# A minibinder against a DUF1828 domain-containing protein, step by step

Target, from a Lactobacillales DUF1828 domain-containing protein: MELFLTDEEANRLIKMFKQALEKYNIQLKEIDKGEILLHGFGDVENEEFRLIYKISPENKVINLIECKYNYCLFRININNNFHKNADGTRIQGNRINIFSEEESFLKGDGKTYMKAFPLPFENAIRNTSDFFELFEDVVNFANIIKNDDLIISIQGSLL

Starting minibinder, 63 residues: MELSARARAILERARSGEDGRSPYDLFRELSREDLEALHYYFLFGGDDYANPSFLTAVDQLLR

In silico complex, binder last:
């Protein structure tokens, strides 16, 4: 598989500050899916992203996708499945998959470009039992600015 | 959501590259229902695979 991003570029895209392109008032539900359009803060260029999520009882997924080439920069899975990395390690259960040139090279299968790591991940993604808290960890991890244009709450929450 | 037999066959043809046809040209043969199933599969499928050019082709066809 020919890659049009490097690890350095993918990491920069993950870490750059982002804000919503539209106004979002998202009420997370027990069975749900959604998409948040984002743009990054850059000196010269205006990168765009999609934060795409799905919630179901047995599987919860959050993707950050960059819009130039449509690479998934990272994907969070909350389920009982596992992923086997090229190095033979088995990542059981809750995990984050992150863009990896090395993983793509070692697998050599023409489709793999992300490596799995267990959750909790470092000091960033720590909440796996509450999807709202997980979602907030992901928002912070990807440096997504929470302001009046991006409001996230739990359905049925009374404030 | 499970891929139909036709969607799986078209996906395998796109992966093999034997036809010399673009992912767009191959995927446009599918029904909208099959295209939506592929889109779901690329975003939320259990194996976490999403070839960027395949996702792009499905996005363009669903617009």
């Amino acid at each position: 598989m020919e890659l049009f991003l490097t690890d350095e570029e993918a990491n920069r895209l993950i870490k750059m500050f982002k804000q919503a392109l539209e106004k979002y008032n998202i009420q997370l539900k027990e069975i749900d899916k959604g998409e948040i359009l984002l743009h990054g803060f850059g000196d010269v260029e205006n990168e765009e992203f999609r934060l795409i999520y799905k919630i179901s009882p047995e599987n919860k997924v959050i993707n950050l996708i960059e819009c130039k080439y449509n690479y998934c920069l990272f994907r969070i899975n909350i389920n009982n499945n596992f992923h086997k990395n090229a190095d033979g390690t088995r990542i059981q259960g809750n995990r984050i998959n992150i863009f990896s040139e090395e993983e793509s090279f070692l697998k050599g299968d023409g489709k793999t470009y992300m490596k799995a790591f267990p959750l909790p991940f470092e000091n960033a993604i720590r909440n796996t039992s509450d999807f709202f808290e997980l979602f907030e960890d992901v928002v912070n991890f990807a440096n997504i600015i929470k302001n009046d244009d991006l409001i996230i709450s739990i359905q049925g929450s009374l404030l | 959501m499970e891929l139909s037999a036709r969607a799986r066959a078209i996906l395998e043809r796109a992966r093999s590259g034997e036809d010399g046809r673009s992912p767009y040209d191959l995927f446009r043969e599918l029904s909208r229902e099959d295209l939506e199933a592929l889109h779901y599969y690329f975003l939320f499928g259990g194996d976490d695979y999403a070839n960027p050019s395949f996702l792009t082709a499905v996005d363009q066809l669903l617009r």

The site combines target strands with nearby loops. In the starting design, binder helix 3 lies against target I52, Y53, K54 and V61, and its backbone hydrogen bonds to target N63 and R75. The following binder loop reaches target R95, K111 and Y113, while helix 4 meets target R50, N70 and Y71.

All structures and binding changes here come from computation, not measurement. Each step makes one or two substitutions in the best design so far and is judged against it.

## Helix 3, helix 4 and the loop between them

Step 1 makes F44D in helix 3, where the phenylalanine rests against target I52, Y53, K54 and V61. The substitution is predicted to reduce affinity for the target. No reliable bound arrangement emerges, but a likely reason is that a short, charged aspartate cannot cover this largely nonpolar patch as an aromatic ring does.

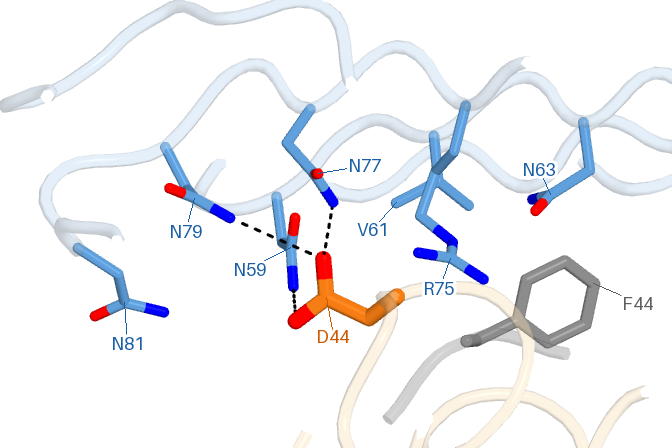
F44D is shown near target V61, N63 and R75, with the old side chain gray, the new one orange and target residues blue. Each close-up shows one of several predicted models, with close polar atoms joined by dashes; the discussion ignores those that don't recur across predictions.

Step 2 makes P52I at the start of helix 4, replacing a proline that touches target M1, N70 and Y71. If tested, it is expected to come out far behind the starting design. The model cannot place this variant with confidence. Proline restricts the backbone and often suits a helix's first turn, so both its rigidity and its compact shape may matter.

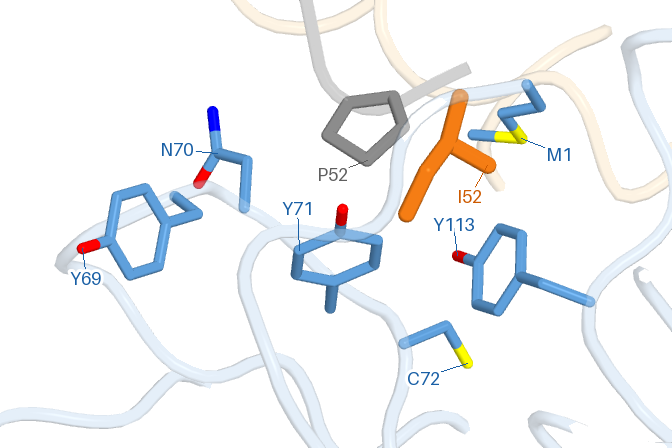
P52I is laid onto the earlier design's pose beside target M1, N70 and Y71.

Step 3 makes G45F at a loop glycine with no lasting target contact. For G45F, computed binding is much lower. The bound position is uncertain, and lost side-chain contacts cannot explain the drop. Glycine may allow a turn out of helix 3 that is difficult for other residues.

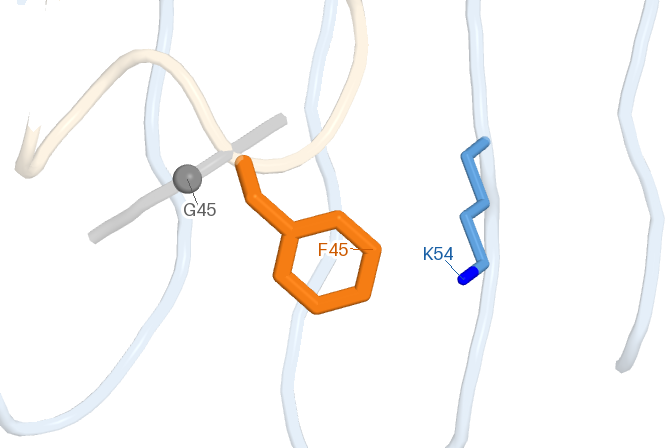
G45F is shown with target K54.

Step 4 makes D47V in the same loop, where the aspartate has no consistent partner in the starting complex. The sequence containing D47V is predicted to bind more loosely. With no dependable model of the complex, the cause is unclear, though a branched, nonpolar valine may suit this polar loop poorly.

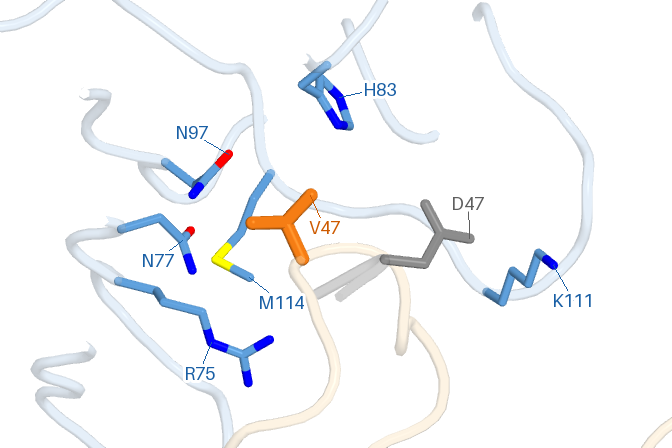
D47V is laid onto the earlier design's pose near target R75, N77, H83 and N97.

Step 5 combines F44N, at the ring covering the patch around target I52 and V61, with L55I, at a helix 4 leucine touching target N70. The variant is expected to show much weaker binding than the starting design. Its placement is unresolved, and this pair alone cannot separate the loss of the ring from the altered branching at position 55.

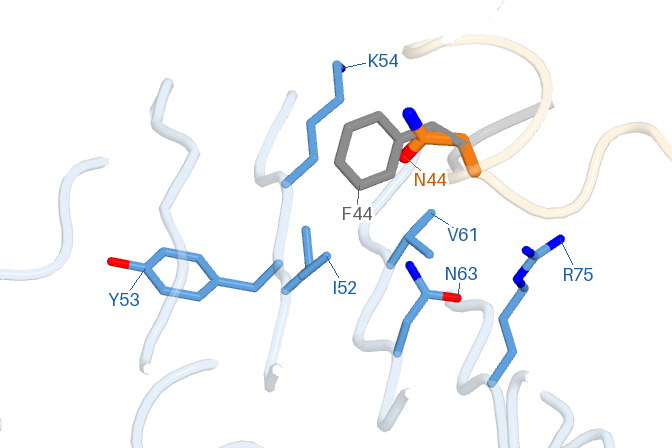
F44N in the double variant is laid onto the earlier design's pose by target I52, Y53, K54 and V61.

Step 6 makes F44N alone, taking the ring off the same patch while keeping L55. Modelled binding strength seems far lower than for the starting design. Again no convincing complex forms. F44N is thus sufficient for a large loss, leaving the effect of L55I unknown. Since neutral asparagine and charged aspartate both fall short, the shared problem is probably the missing nonpolar surface.

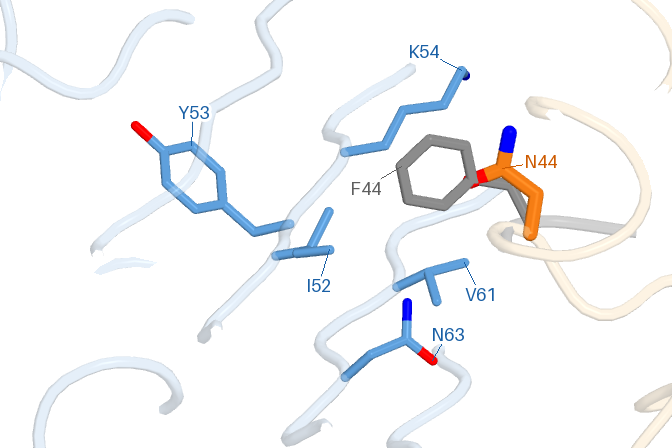
F44N alone is laid onto the earlier design's pose by target I52, Y53, K54 and V61.

Step 7 makes L43Y in helix 3. The leucine leans on target I52, and its backbone hydrogen bonds to target N63 and R75. The substitution reduces predicted affinity. The new contacts cannot be assigned, but a bulky tyrosine might push the backbone away from those partners. The starting design remains the best design so far.

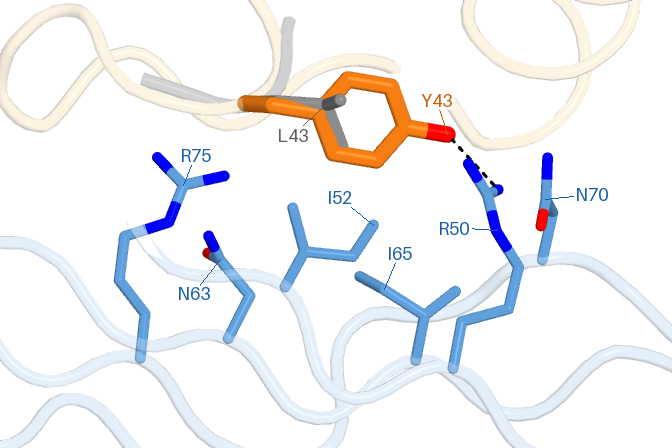
L43Y is shown among target I52, N63, I65 and R75.

## Around target I52, R50 and N70

Step 8 pairs L43I, at the leucine against target I52, with D59E in helix 4, where the aspartate forms a salt bridge with target R50 and a hydrogen bond with target N70. If tested, the pair is expected to come out about level with the starting design. Both new residues keep their predecessors' partners. The substitutions could each be neutral or could cancel, and the pair is not carried forward.

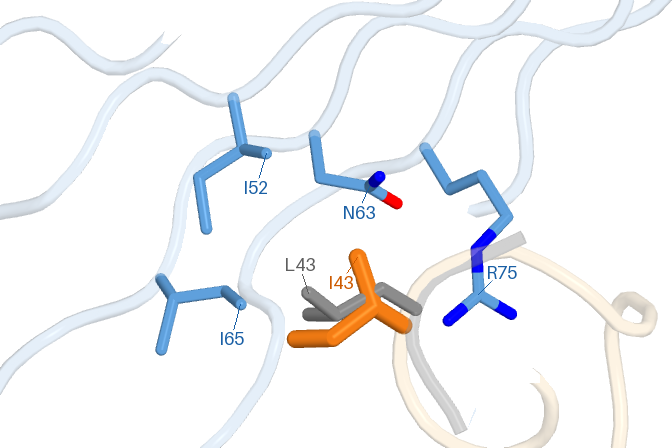
L43I is shown with target I52, N63, I65 and R75.

Step 9 makes D59E alone, at the aspartate linking target R50 and N70. For D59E, predicted binding is much higher, and this becomes the best design so far. Glutamate keeps both interactions, while binder D48 loses a backbone hydrogen bond to target R75. The extra methylene may let the carboxylate reach the same partners with less strain. Comparison with step 8 implies that L43I offsets this gain, perhaps because isoleucine branches close to a backbone that must approach the target.

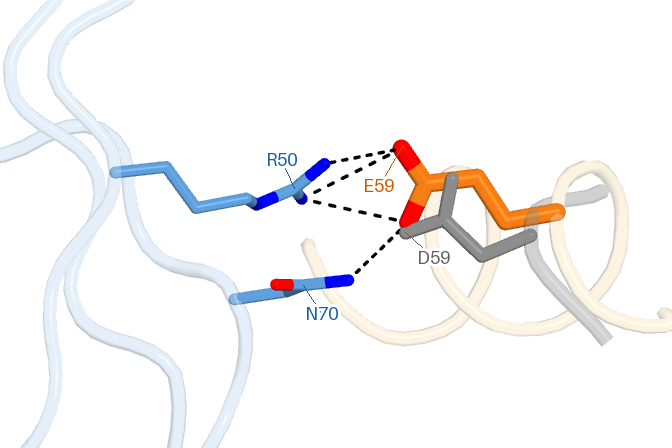
D59E is shown beside target R50 and N70.

## The loop and its flanking helices

Step 10 makes D48P, at a loop aspartate that now only grazes target R75 and K111. The sequence containing D48P is modelled to bind more loosely than the D59E design. Proline settles against target N97 and M114, so new contacts do not guarantee a gain. It may constrain the loop unfavorably, or the loss of negative charge near basic residues may be costly.

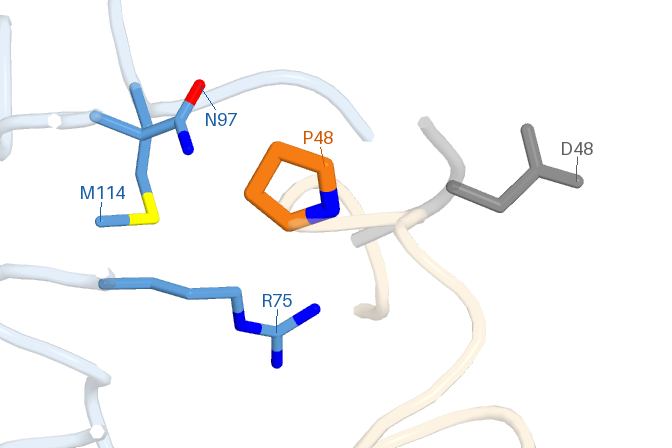
D48P is shown near target R75, N97 and M114, with the old binder laid onto the new pose.

Step 11 combines L43F, at the leucine engaging target I52, N63 and R75, with Q60D, at a helix 4 glutamine without a regular target partner. The variant is expected to show much weaker binding than the best design so far. It has no trustworthy bound pose. Crowding by a ring at position 43 would agree with L43Y, although Q60D may also contribute.

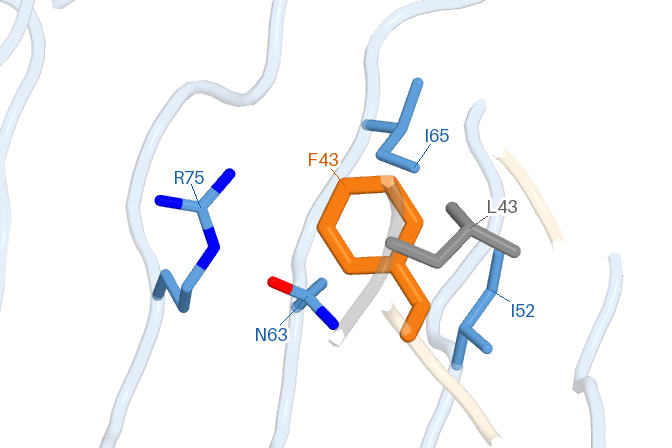
L43F is shown among target I52, N63, I65 and R75.

Step 12 makes Y40W and P52W. The helix 3 tyrosine lies against target K54, and the proline against target N70 and Y71. Computed binding strength seems far lower than for the best design so far. The model finds no clear placement. Losing the proline is a plausible cause, given P52I, but either large tryptophan could disturb the fit.

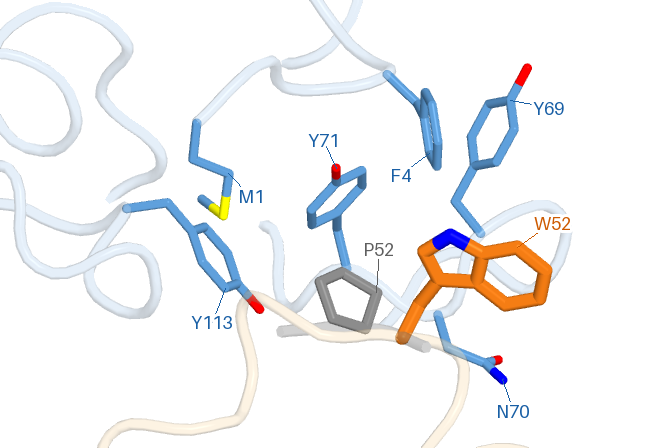
P52W is shown near target M1, N70, Y71 and Y113.

Step 13 makes N51P just before helix 4, where the asparagine touches target M1. The substitution is predicted to enhance affinity, and it joins D59E in the best design so far. Proline contacts both target M1 and K111, and binder G46 gains a backbone hydrogen bond to target R75. That change several residues away suggests that a proline here steadies the loop in a shape suited to the target.

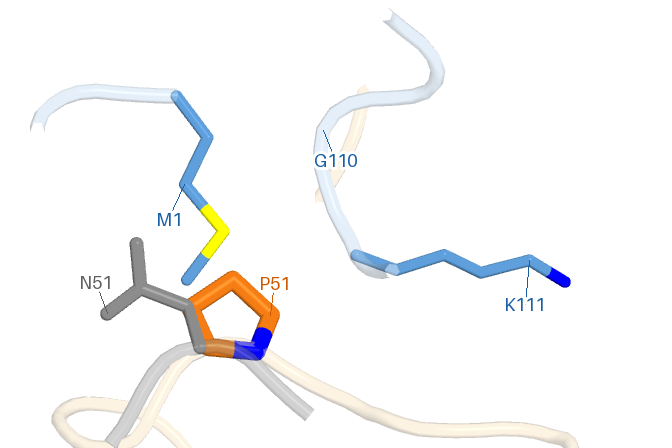
N51P is shown with target M1, G110 and K111.

Step 14 pairs Y40D with A50Q. The tyrosine rests on target K54 and hydrogen bonds to it, while the loop alanine only brushes target K111 and Y113. If tested, the pair is expected to come out ahead of the best design so far, and both substitutions are carried forward. D40 forms salt bridges with target K33 and K54, whereas Q50 stays as marginal as the alanine. Pairing an acid with neighboring lysines is the likelier explanation, but neither substitution is tried alone.

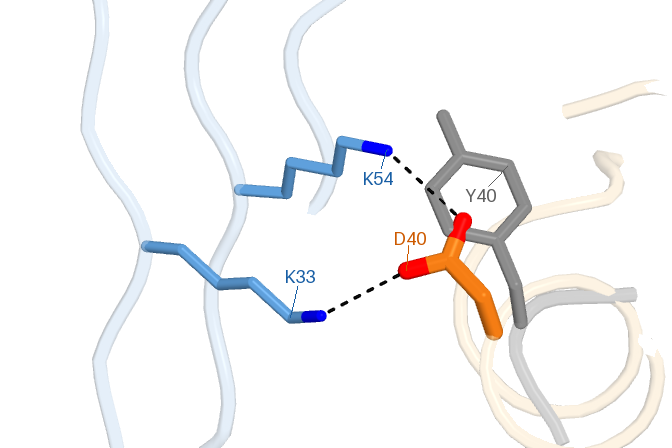
Y40D is shown beside target K33 and K54.

## Around target R75 and H83

Step 15 makes L43P, where leucine still contacts target I52 and bonds through its backbone to target N63 and R75. For L43P, computed binding is much lower. No bound structure is well supported. Proline lacks an amide hydrogen and may distort the end of helix 3. Together with the other replacements here, this suggests that the site needs both leucine's shape and an undisturbed backbone.

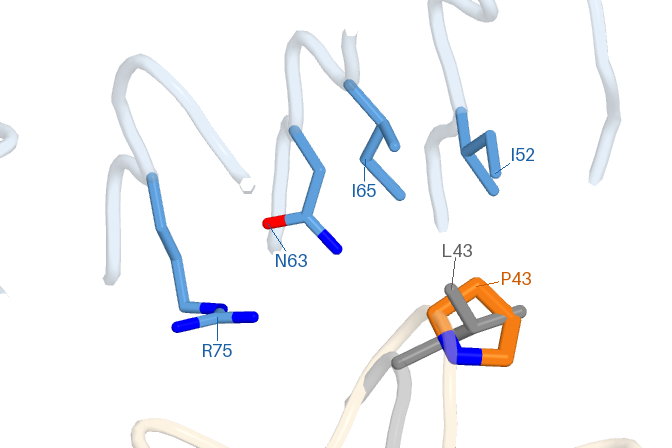
L43P is shown with target I52, N63, I65 and R75.

Step 16 makes D47G and Y49R, at loop residues that are by now closely engaged. D47 hydrogen bonds to target N77, H83 and N97, lies against that histidine and forms a salt bridge with target R95. Y49 nestles among target H83, N97, T112 and M114, hydrogen bonding to the asparagine. The sequence containing both substitutions is predicted to bind far more loosely.

G47 only skims target R75 and Y113, and R49 scarcely reaches target K111. Binder D48 picks up contact with target M114, but binder F42, L43 and G46 lose their backbone hydrogen bonds to target R75. The original side chains probably anchor the loop and its neighboring backbone, although their separate shares are unknown.

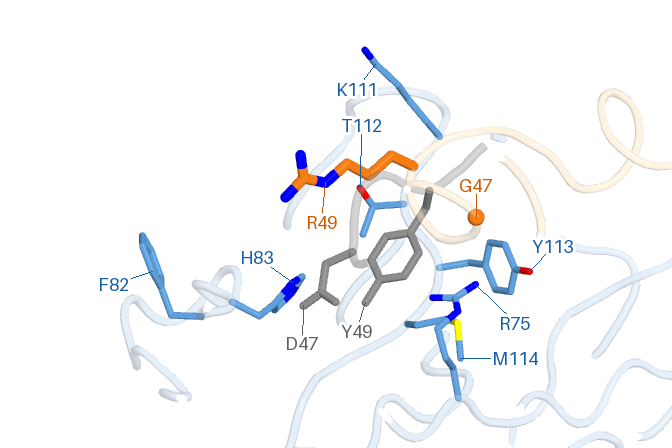
D47G and Y49R are shown near target R75, H83, K111, Y113 and M114.

Step 17 makes G45W, at a glycine now in faint contact with target R75. The variant is expected to show weaker binding than the best design so far. Tryptophan reaches target N59, but binder L43 and G46 lose their backbone hydrogen bonds to target R75, and binder D47 loses its bond to target N77. As may happen with G45F, a large residue seems to reshape a turn that suits glycine.

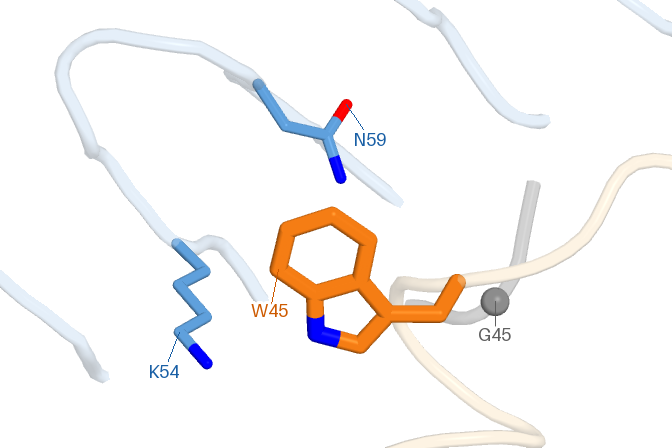
G45W is shown with target K54 and N59.

Step 18 makes Y49P, removing the ring that sits among target H83, N97, T112 and M114. Predicted binding strength seems lower than for the best design so far. Proline retains only the contact with target M114. Binder D48 gains a hydrogen bond to target H83, while binder D47 loses its hold on target H83 and N77. The tyrosine therefore appears both to fill this site and to help position D47.

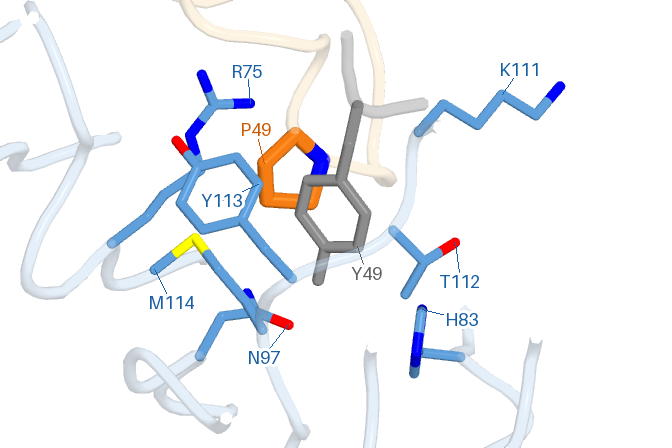
Y49P is shown among target H83, N97, T112 and M114.

## The whole interface

The best design overall comes from step 14 and carries Y40D, A50Q, N51P and D59E. Its interface is modelled with confidence, and its predicted binding is far stronger than that of the starting design.

Final sequence: MELSARARAILERARSGEDGRSPYDLFRELSREDLEALHDYFLFGGDDYQPPSFLTAVEQLLR

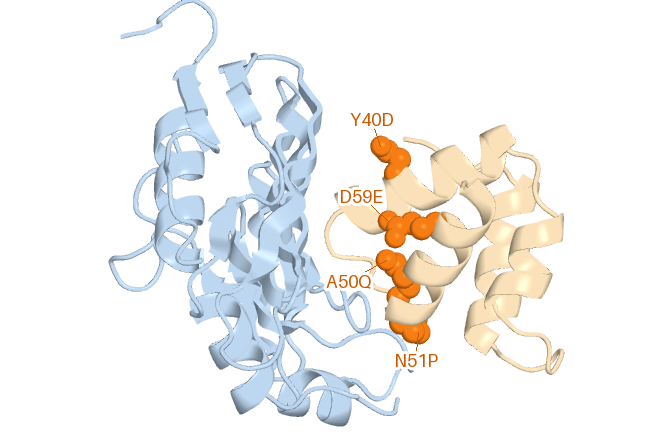
The final complex shows the target in pale blue and the binder in pale orange, with side chains that differ from the start as orange spheres.

On helix 3, the predictions favor leucine at 43 and phenylalanine at 44 against the patch around target I52, with the nearby backbone free to hydrogen bond to target N63 and R75. They also favor acids facing the target's basic residues: glutamate at 59 for target R50 and, less certainly because it arrives with A50Q, aspartate at 40 for target K33 and K54.

From the loop into helix 4, they favor glycine at 45, aspartate at 47 for the polar cluster around target H83 and R95, tyrosine at 49 against target N97 and M114, and prolines at 51 and 52.

The predictions argue against small polar residues at 44, aromatic residues or isoleucine at 43, and bulky side chains at 45 or 52. Proline's value depends on its position, since it is disfavored at 43, 48 and 49. A new contact appears to be a poor trade when it costs the backbone its hydrogen bonds to target R75 and loosens the grip of binder D47.